# A minibinder for a Flavobacterium 4'-phosphopantetheinyl transferase family protein

Target sequence: MIGNDVIDLTLANQESNWKRKGFLQKLFSASEQQRILKSANPSQMVWMLWSIKESVYKANLRMDYNRGFYPTKIKVKSIIFRNQKYHSVIVLNNHTFFAKTKATNLSIHTIAAHSEVGVTNIVLLDNATLYTKNTNGLPFELHSQKEVSVSHHGKYKQIIGFK

Starting binder: QKLTKEERREKEKEIAPAVLELMKEMRAKGMSRKEGWEALTKLVEENGLDDFYSVVDDVFLEYWDIVV

The predicted pose of the binder on its target:
């Protein structure tokens, strides 16, 4: 039960005006909005929070197949910077998720799973990795039939799986 | 500038189904949620519909993963 999301920050900042009316309120709780506004880099925090919520949404579809993205219901409880990556705890529908985010000036990549061990067992797969989708449209690696998660934005594509 | 109450209601009746149809087209092209969000933001701004972001955002966020 894994999910990921990659963000091309150059593209996101050029094509999305996160300061426009309603953006923050539709996507983020009041506490998450305060985290954005108090951040040394609010734009990066906006897109990090977006990537966390998208990754958790995708991971949760494997547990509870309920399509419909309600980002304010995906509650990012904590974000801690440690060992050059951000580590997050998220709650959705009485389930806890864990995320790890690598952020540079150019991109963000978030991976998420239902446990800390689950996140640790995630591996990056080659972009040529073959996968197929089940009847719910969820991707699985063609040969191993293990879960994969696929994300693309701008010039970036990232595929993740299990060890 | 400001629309009357009736004019606003008529716009809202047009906007929701129009967003749904655009999302179907975007999904058929293989666009991601972020790409669709970026495209709809541009469309709202180009058409002077900034006061209608609430209905646009609600339809987009709820239905993006459903419309195909």

All structures and binding effects here are computed, not measured, and may be mistaken.

## Helix 2 and its neighbours

We begin with asparagine in place of the binder's Ser32 and phenylalanine in place of its Lys34. The serine grazes target His152; the lysine pairs with target Asp5 and lies against Ile7, Trp50 and His153. The substitutions enhance predicted affinity. Asn32 hydrogen-bonds to the His152 backbone, while Phe34 gives up the salt bridge and adds target Ala12 and Trp47, a largely nonpolar patch that probably suits a ring. Either could be responsible, and both enter our reference, the best design so far.

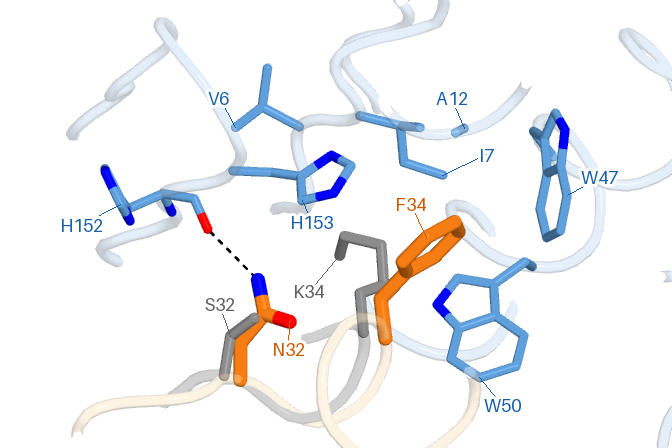
Asn32 and Phe34 near target Trp47, Trp50 and His152, with old side chains gray, new ones orange and target residues blue. Each close-up shows one of several predicted models, with close polar atoms joined by dashes; only those that persist from model to model count as bonds in the text.

Next come aspartate in place of Trp37, which rests on target Phe23, Leu27 and Trp50, and glutamate in place of Leu61, which touches target Leu27, Phe69 and Pro71. Put simply, this binder is predicted to stick far less tightly. No reliable pose emerges, plausibly because burying charges against nonpolar surface is costly.

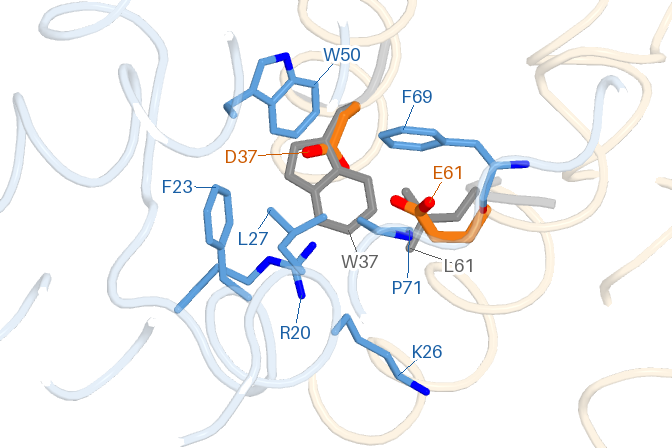
Asp37 and Glu61 overlaid on the reference pose, near target Phe23, Leu27 and Phe69.

Now we try aspartate in place of Asn32, the partner of the target's His152 backbone, with threonine in place of Leu61, beside target Phe69. The modelled interaction suffers badly, and the binder's position becomes uncertain. Aspartate lacks asparagine's side-chain donor, and threonine offers less nonpolar surface; either might matter.

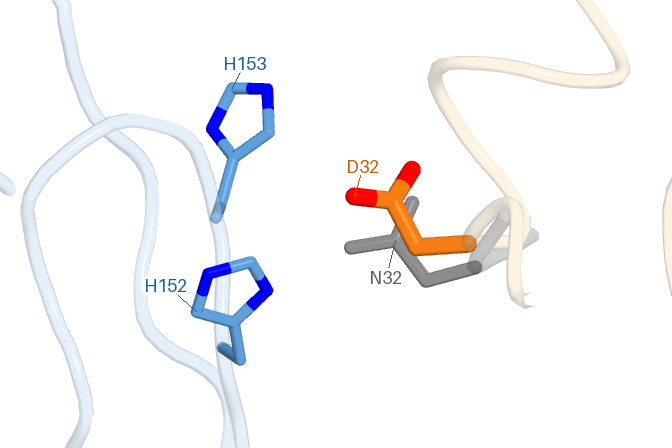
Asp32 overlaid on the reference pose, near target His152 and His153.

Consider tyrosine in place of both Arg33 and Thr41. The arginine pairs with target Glu54 and lies along Trp50 and Phe69; the threonine hydrogen-bonds to target Arg20. Our model suggests that this severely hinders recognition. It cannot place the binder confidently, perhaps because a salt bridge is forfeited and the rings crowd the interface.

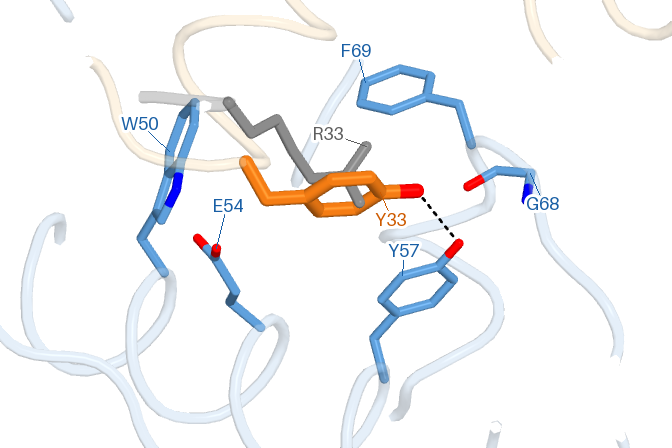
Tyr33 near target Trp50, Glu54 and Phe69.

## Along helix 3 and across to helix 2

This design has phenylalanine in place of Asp51, which pairs with target Lys21, and lysine in place of Glu62, which hydrogen-bonds to target Tyr70. Predicted affinity turns out much lower. Phe51 finds no lasting partner and Lys62 only brushes target Gly68, so the lost polar contacts are a likely cause.

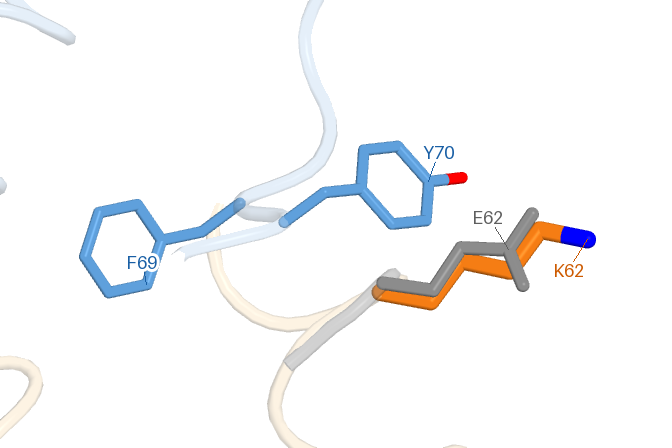
Lys62 near target Phe69 and Tyr70.

Take leucine in place of Tyr53, which leans on target Arg20, and methionine in place of Leu61, which sits against target Leu27, Phe69 and Pro71. The calculation gives far weaker binding, with no dependable pose. Both newcomers are hydrophobic, so shape may matter as well as greasiness.

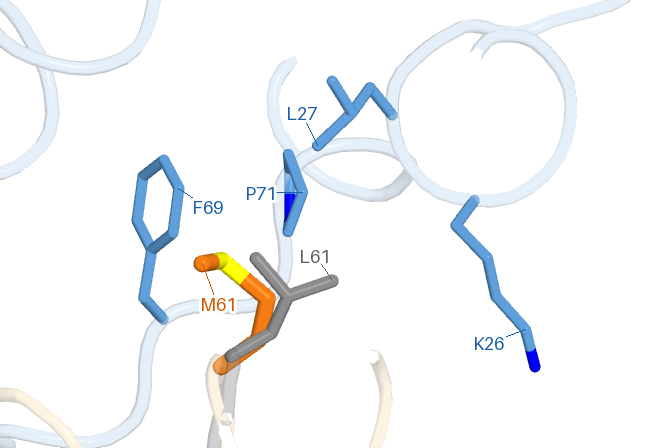
Met61 overlaid on the reference pose, near target Leu27, Phe69 and Pro71.

We turn to aspartate in place of Glu35, which touches target His153, and phenylalanine in place of Tyr53, next to target Arg20. These substitutions reduce predicted affinity. Phe53 keeps its contact, but the shorter Asp35 leaves the histidine and sits near target Glu15, where like charges may repel.

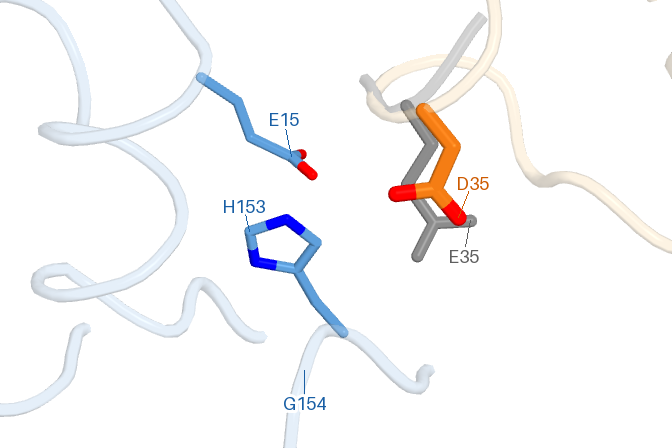
Asp35 near target Glu15 and His153.

Next is histidine in place of Glu38, which hydrogen-bonds to target Ser16 and the Asn17 backbone, with glutamate in place of Tyr53, again at target Arg20. In short, the binder should stick less tightly. His38 keeps the Ser16 bond and touches target Glu15 and Trp47, while Glu53 forms a salt bridge to Arg20. Those gains may be outweighed elsewhere, as binder Thr41 loses its Arg20 hydrogen bond and Asp51 its Lys21 pairing.

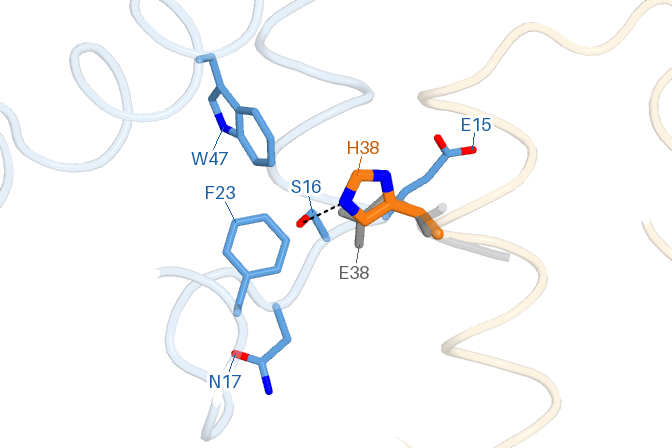
His38 near target Glu15, Ser16 and Trp47.

What about tyrosine in place of Asp51 and tryptophan in place of Asp57? These acids pair with target Lys21 and Arg20, respectively. The predicted interaction suffers heavily, and no convincing complex forms. This basic stretch of the target probably prefers acids to bulky rings.

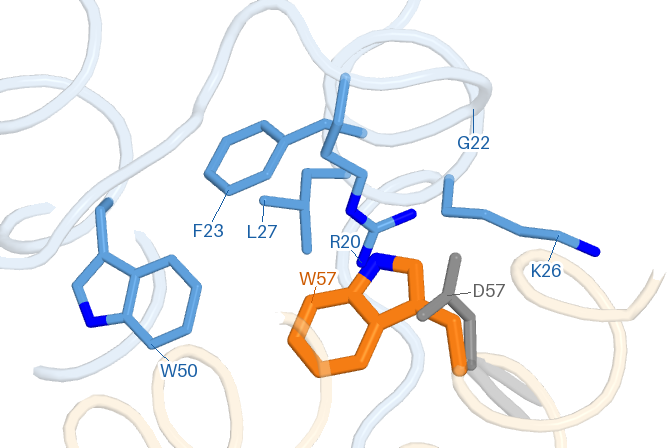
Trp57 overlaid on the reference pose, near target Arg20, Phe23 and Lys26.

## Around the target's Trp50, Phe69 and Tyr70

Here we have methionine in place of Phe34, which contacts target Ile7, Trp47 and Trp50, and threonine in place of Leu61, by target Phe69. The model suggests greatly hindered recognition and settles on no trustworthy pose. Thr61 has now appeared in two such designs, making it a suspect, though methionine's share is unknown.

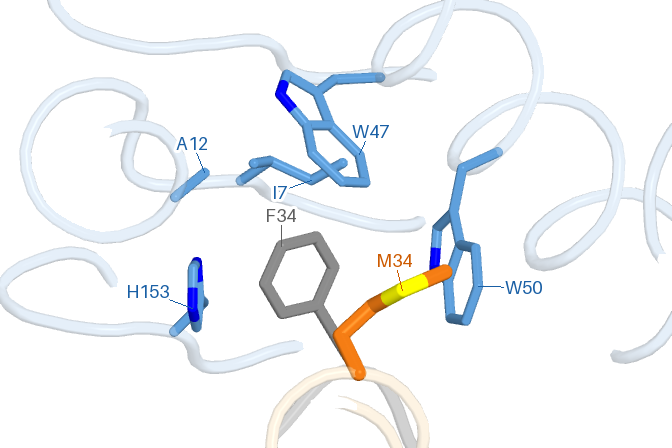
Met34 overlaid on the reference pose, near target Ile7, Trp47 and Trp50.

Then comes methionine in place of Glu45 and aspartate in place of Glu62, residues that hydrogen-bond to target Asn17 and Tyr70, respectively. Computed affinity comes out lower. Neither replacement holds a steady contact, and binder Leu61 slips off target Phe69. Aspartate keeps the charge but may lack the reach.

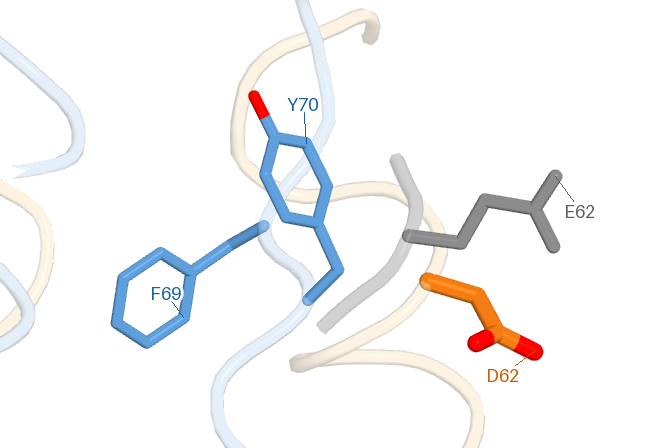
Asp62 near target Phe69 and Tyr70.

Now take lysine in place of Arg33, the partner of target Glu54, and isoleucine in place of Leu61, whose backbone hydrogen-bonds to that of target Phe69. Weaker binding is computed. Lys33 preserves the salt bridge and packing. Ile61 keeps target Pro71 but trades Leu27 and Phe69 for Lys26 and Tyr70, hinting that its branching fits less well.

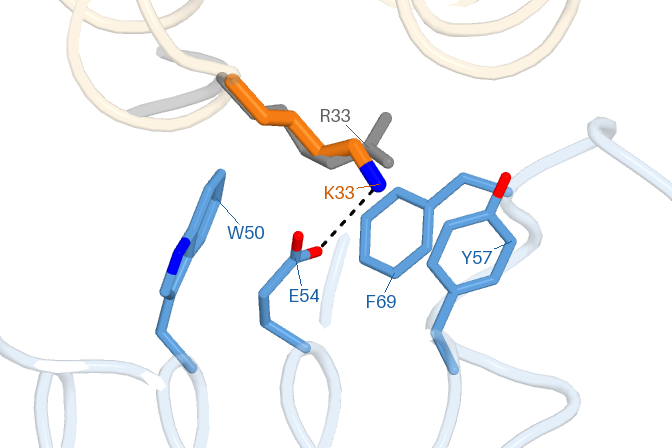
Lys33 near target Trp50, Glu54 and Phe69.

The next design has glutamine in place of Glu38, bonded to target Ser16 and Asn17, and leucine in place of Asp57, paired with target Arg20. The substitutions sharply reduce predicted affinity. Gln38 merely touches Ser16, and Leu57 retains only packing against target Lys26. Binder Glu45 and Asp50 take up Arg20, apparently without making good the loss.

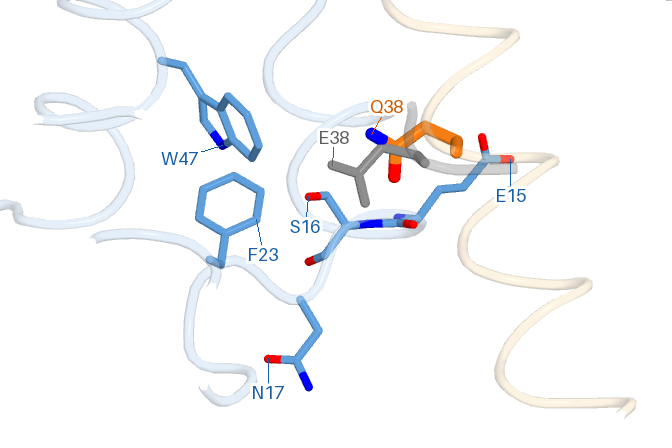
Gln38 near target Glu15, Ser16 and Asn17.

We follow with tryptophan in place of Asp58, which pairs with target Lys26, and leucine in place of Glu62, which bonds to target Tyr70. Simply put, we expect a far looser hold. The pose is unresolved, perhaps because neither side chain can reproduce those polar links.

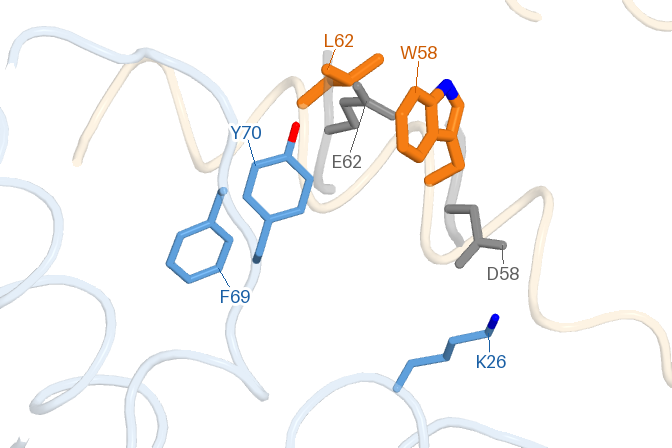
Trp58 and Leu62 overlaid on the reference pose, near target Lys26 and Tyr70.

Suppose we put leucine in place of both Glu35, against target His153, and Trp37, against target Phe23, Leu27 and Trp50. The computed interaction suffers greatly, leaving no credible placement. Leucine may be too small to cover the tryptophan's patch, though either substitution could contribute.

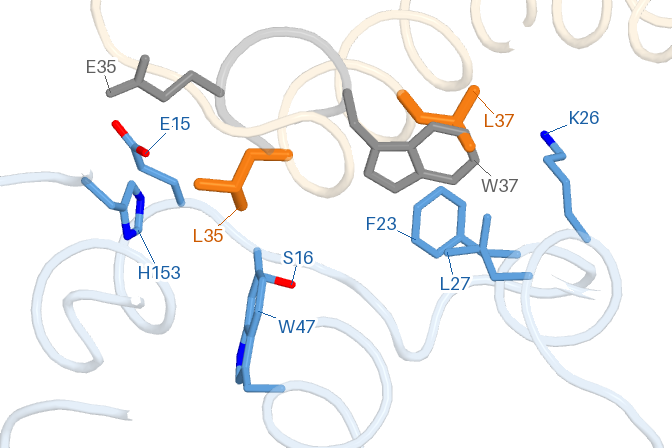
Leu35 and Leu37 near target Phe23, Leu27 and His153.

## The target's Glu15 to Lys26 stretch and Arg67

Next, leucine goes in place of Glu38, beside target Ser16, and glutamine in place of Asp65, which hydrogen-bonds to target Tyr57 and pairs with Arg67. Our model suggests much poorer recognition. Leu38 lies against target Glu15 and Ser16, while Gln65 keeps just a hydrogen bond to Arg67. Losing the charge at 65 may be part of the cost.

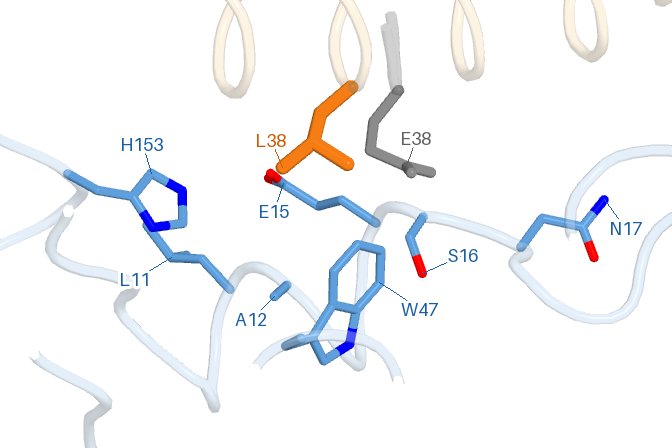
Leu38 near target Glu15, Ser16 and Trp47.

Consider leucine in place of Phe34, among target Ile7, Ala12, Trp47, Trp50 and His153, with threonine in place of Glu38, bonded to target Ser16 and Asn17. Predicted affinity turns out higher. Leu34 keeps all those partners but Ala12, and Thr38 exchanges its hydrogen bonds for packing on target Glu15. The contacts alone do not explain the gain, though smaller side chains may seat more easily. This becomes the reference.

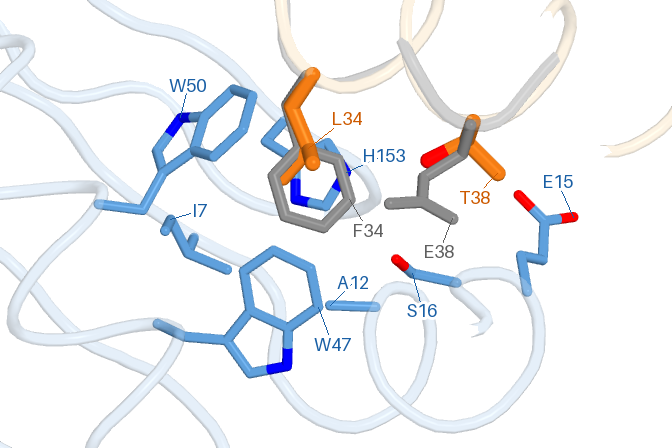
Leu34 and Thr38 near target Ile7, Glu15, Trp47 and Trp50.

From there we try glutamate in place of Tyr53, now touching target Arg20 and Lys21, and valine in place of Ser54, which hydrogen-bonds to target Lys26. We compute far weaker binding. Glu53 pairs with Arg20, but Val54 has no hydroxyl and scarcely reaches Lys26. Binder Thr41 and Glu45 also lose hydrogen bonds, so one new salt bridge seems poor compensation.

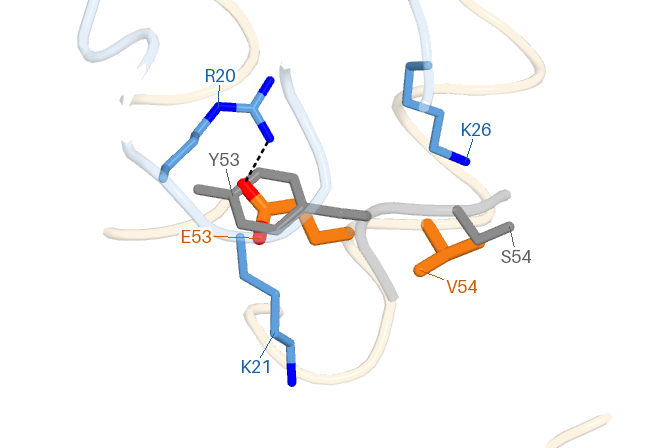
Glu53 and Val54 near target Arg20, Lys21 and Lys26.

Now take leucine in place of Asp57 and glycine in place of Asp65, the partners of target Arg20 and Arg67, respectively. These substitutions greatly reduce predicted affinity. Leu57 still touches target Lys26, while Gly65 only skims target Tyr57 and Arg67. Both original salt bridges disappear, a likely cause even though binder Glu45 and Asp50 again engage Arg20.

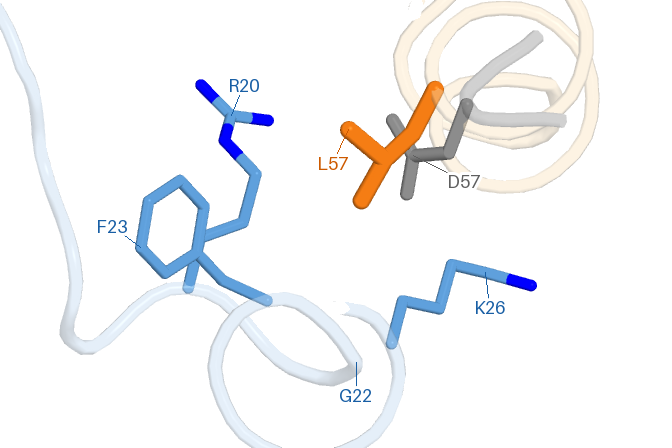
Leu57 near target Arg20, Phe23 and Lys26.

## What this target asks of a binder

The best design carries Asn32, Leu34 and Thr38. It has a confidently modelled interface and is predicted to bind far better than the starting binder.

Its sequence: QKLTKEERREKEKEIAPAVLELMKEMRAKGMNRLEGWTALTKLVEENGLDDFYSVVDDVFLEYWDIVV

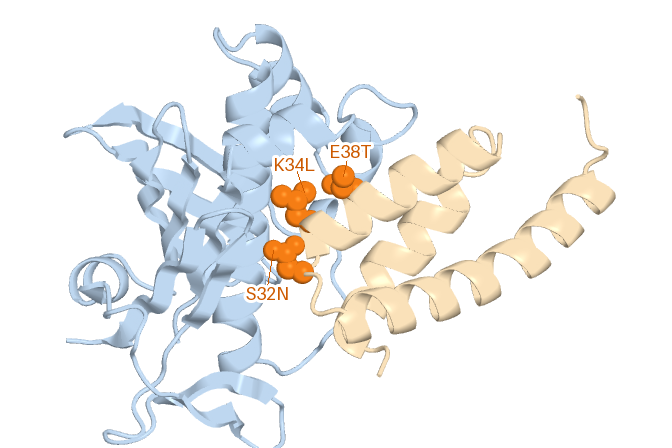
The final complex, with the target pale blue, the binder pale orange and side chains that differ from the start as orange spheres.

Because substitutions came in pairs, single-position preferences remain inferences. The predictions favor a nonpolar core on the binder: leucine or phenylalanine at 34 by target Trp47 and Trp50, tryptophan at 37 over target Phe23 and Leu27, and leucine at 61 against target Phe69 and Pro71.

Around that core, they favor complementary charges. Binder aspartates 51, 57, 58 and 65 meet target Lys21, Arg20, Lys26 and Arg67, respectively, and binder Arg33 meets target Glu54. The binder's Asn32, Thr41, Glu45, Ser54 and Glu62 supply hydrogen bonds, while Glu35 and Tyr53 add packing. Threonine suits 38, at least alongside Leu34.

The predictions argue against putting charges in the core, shrinking Trp37, reshaping Leu61, shortening Glu35 or Glu62, and exchanging the acids that face the target's basic residues for hydrophobic side chains.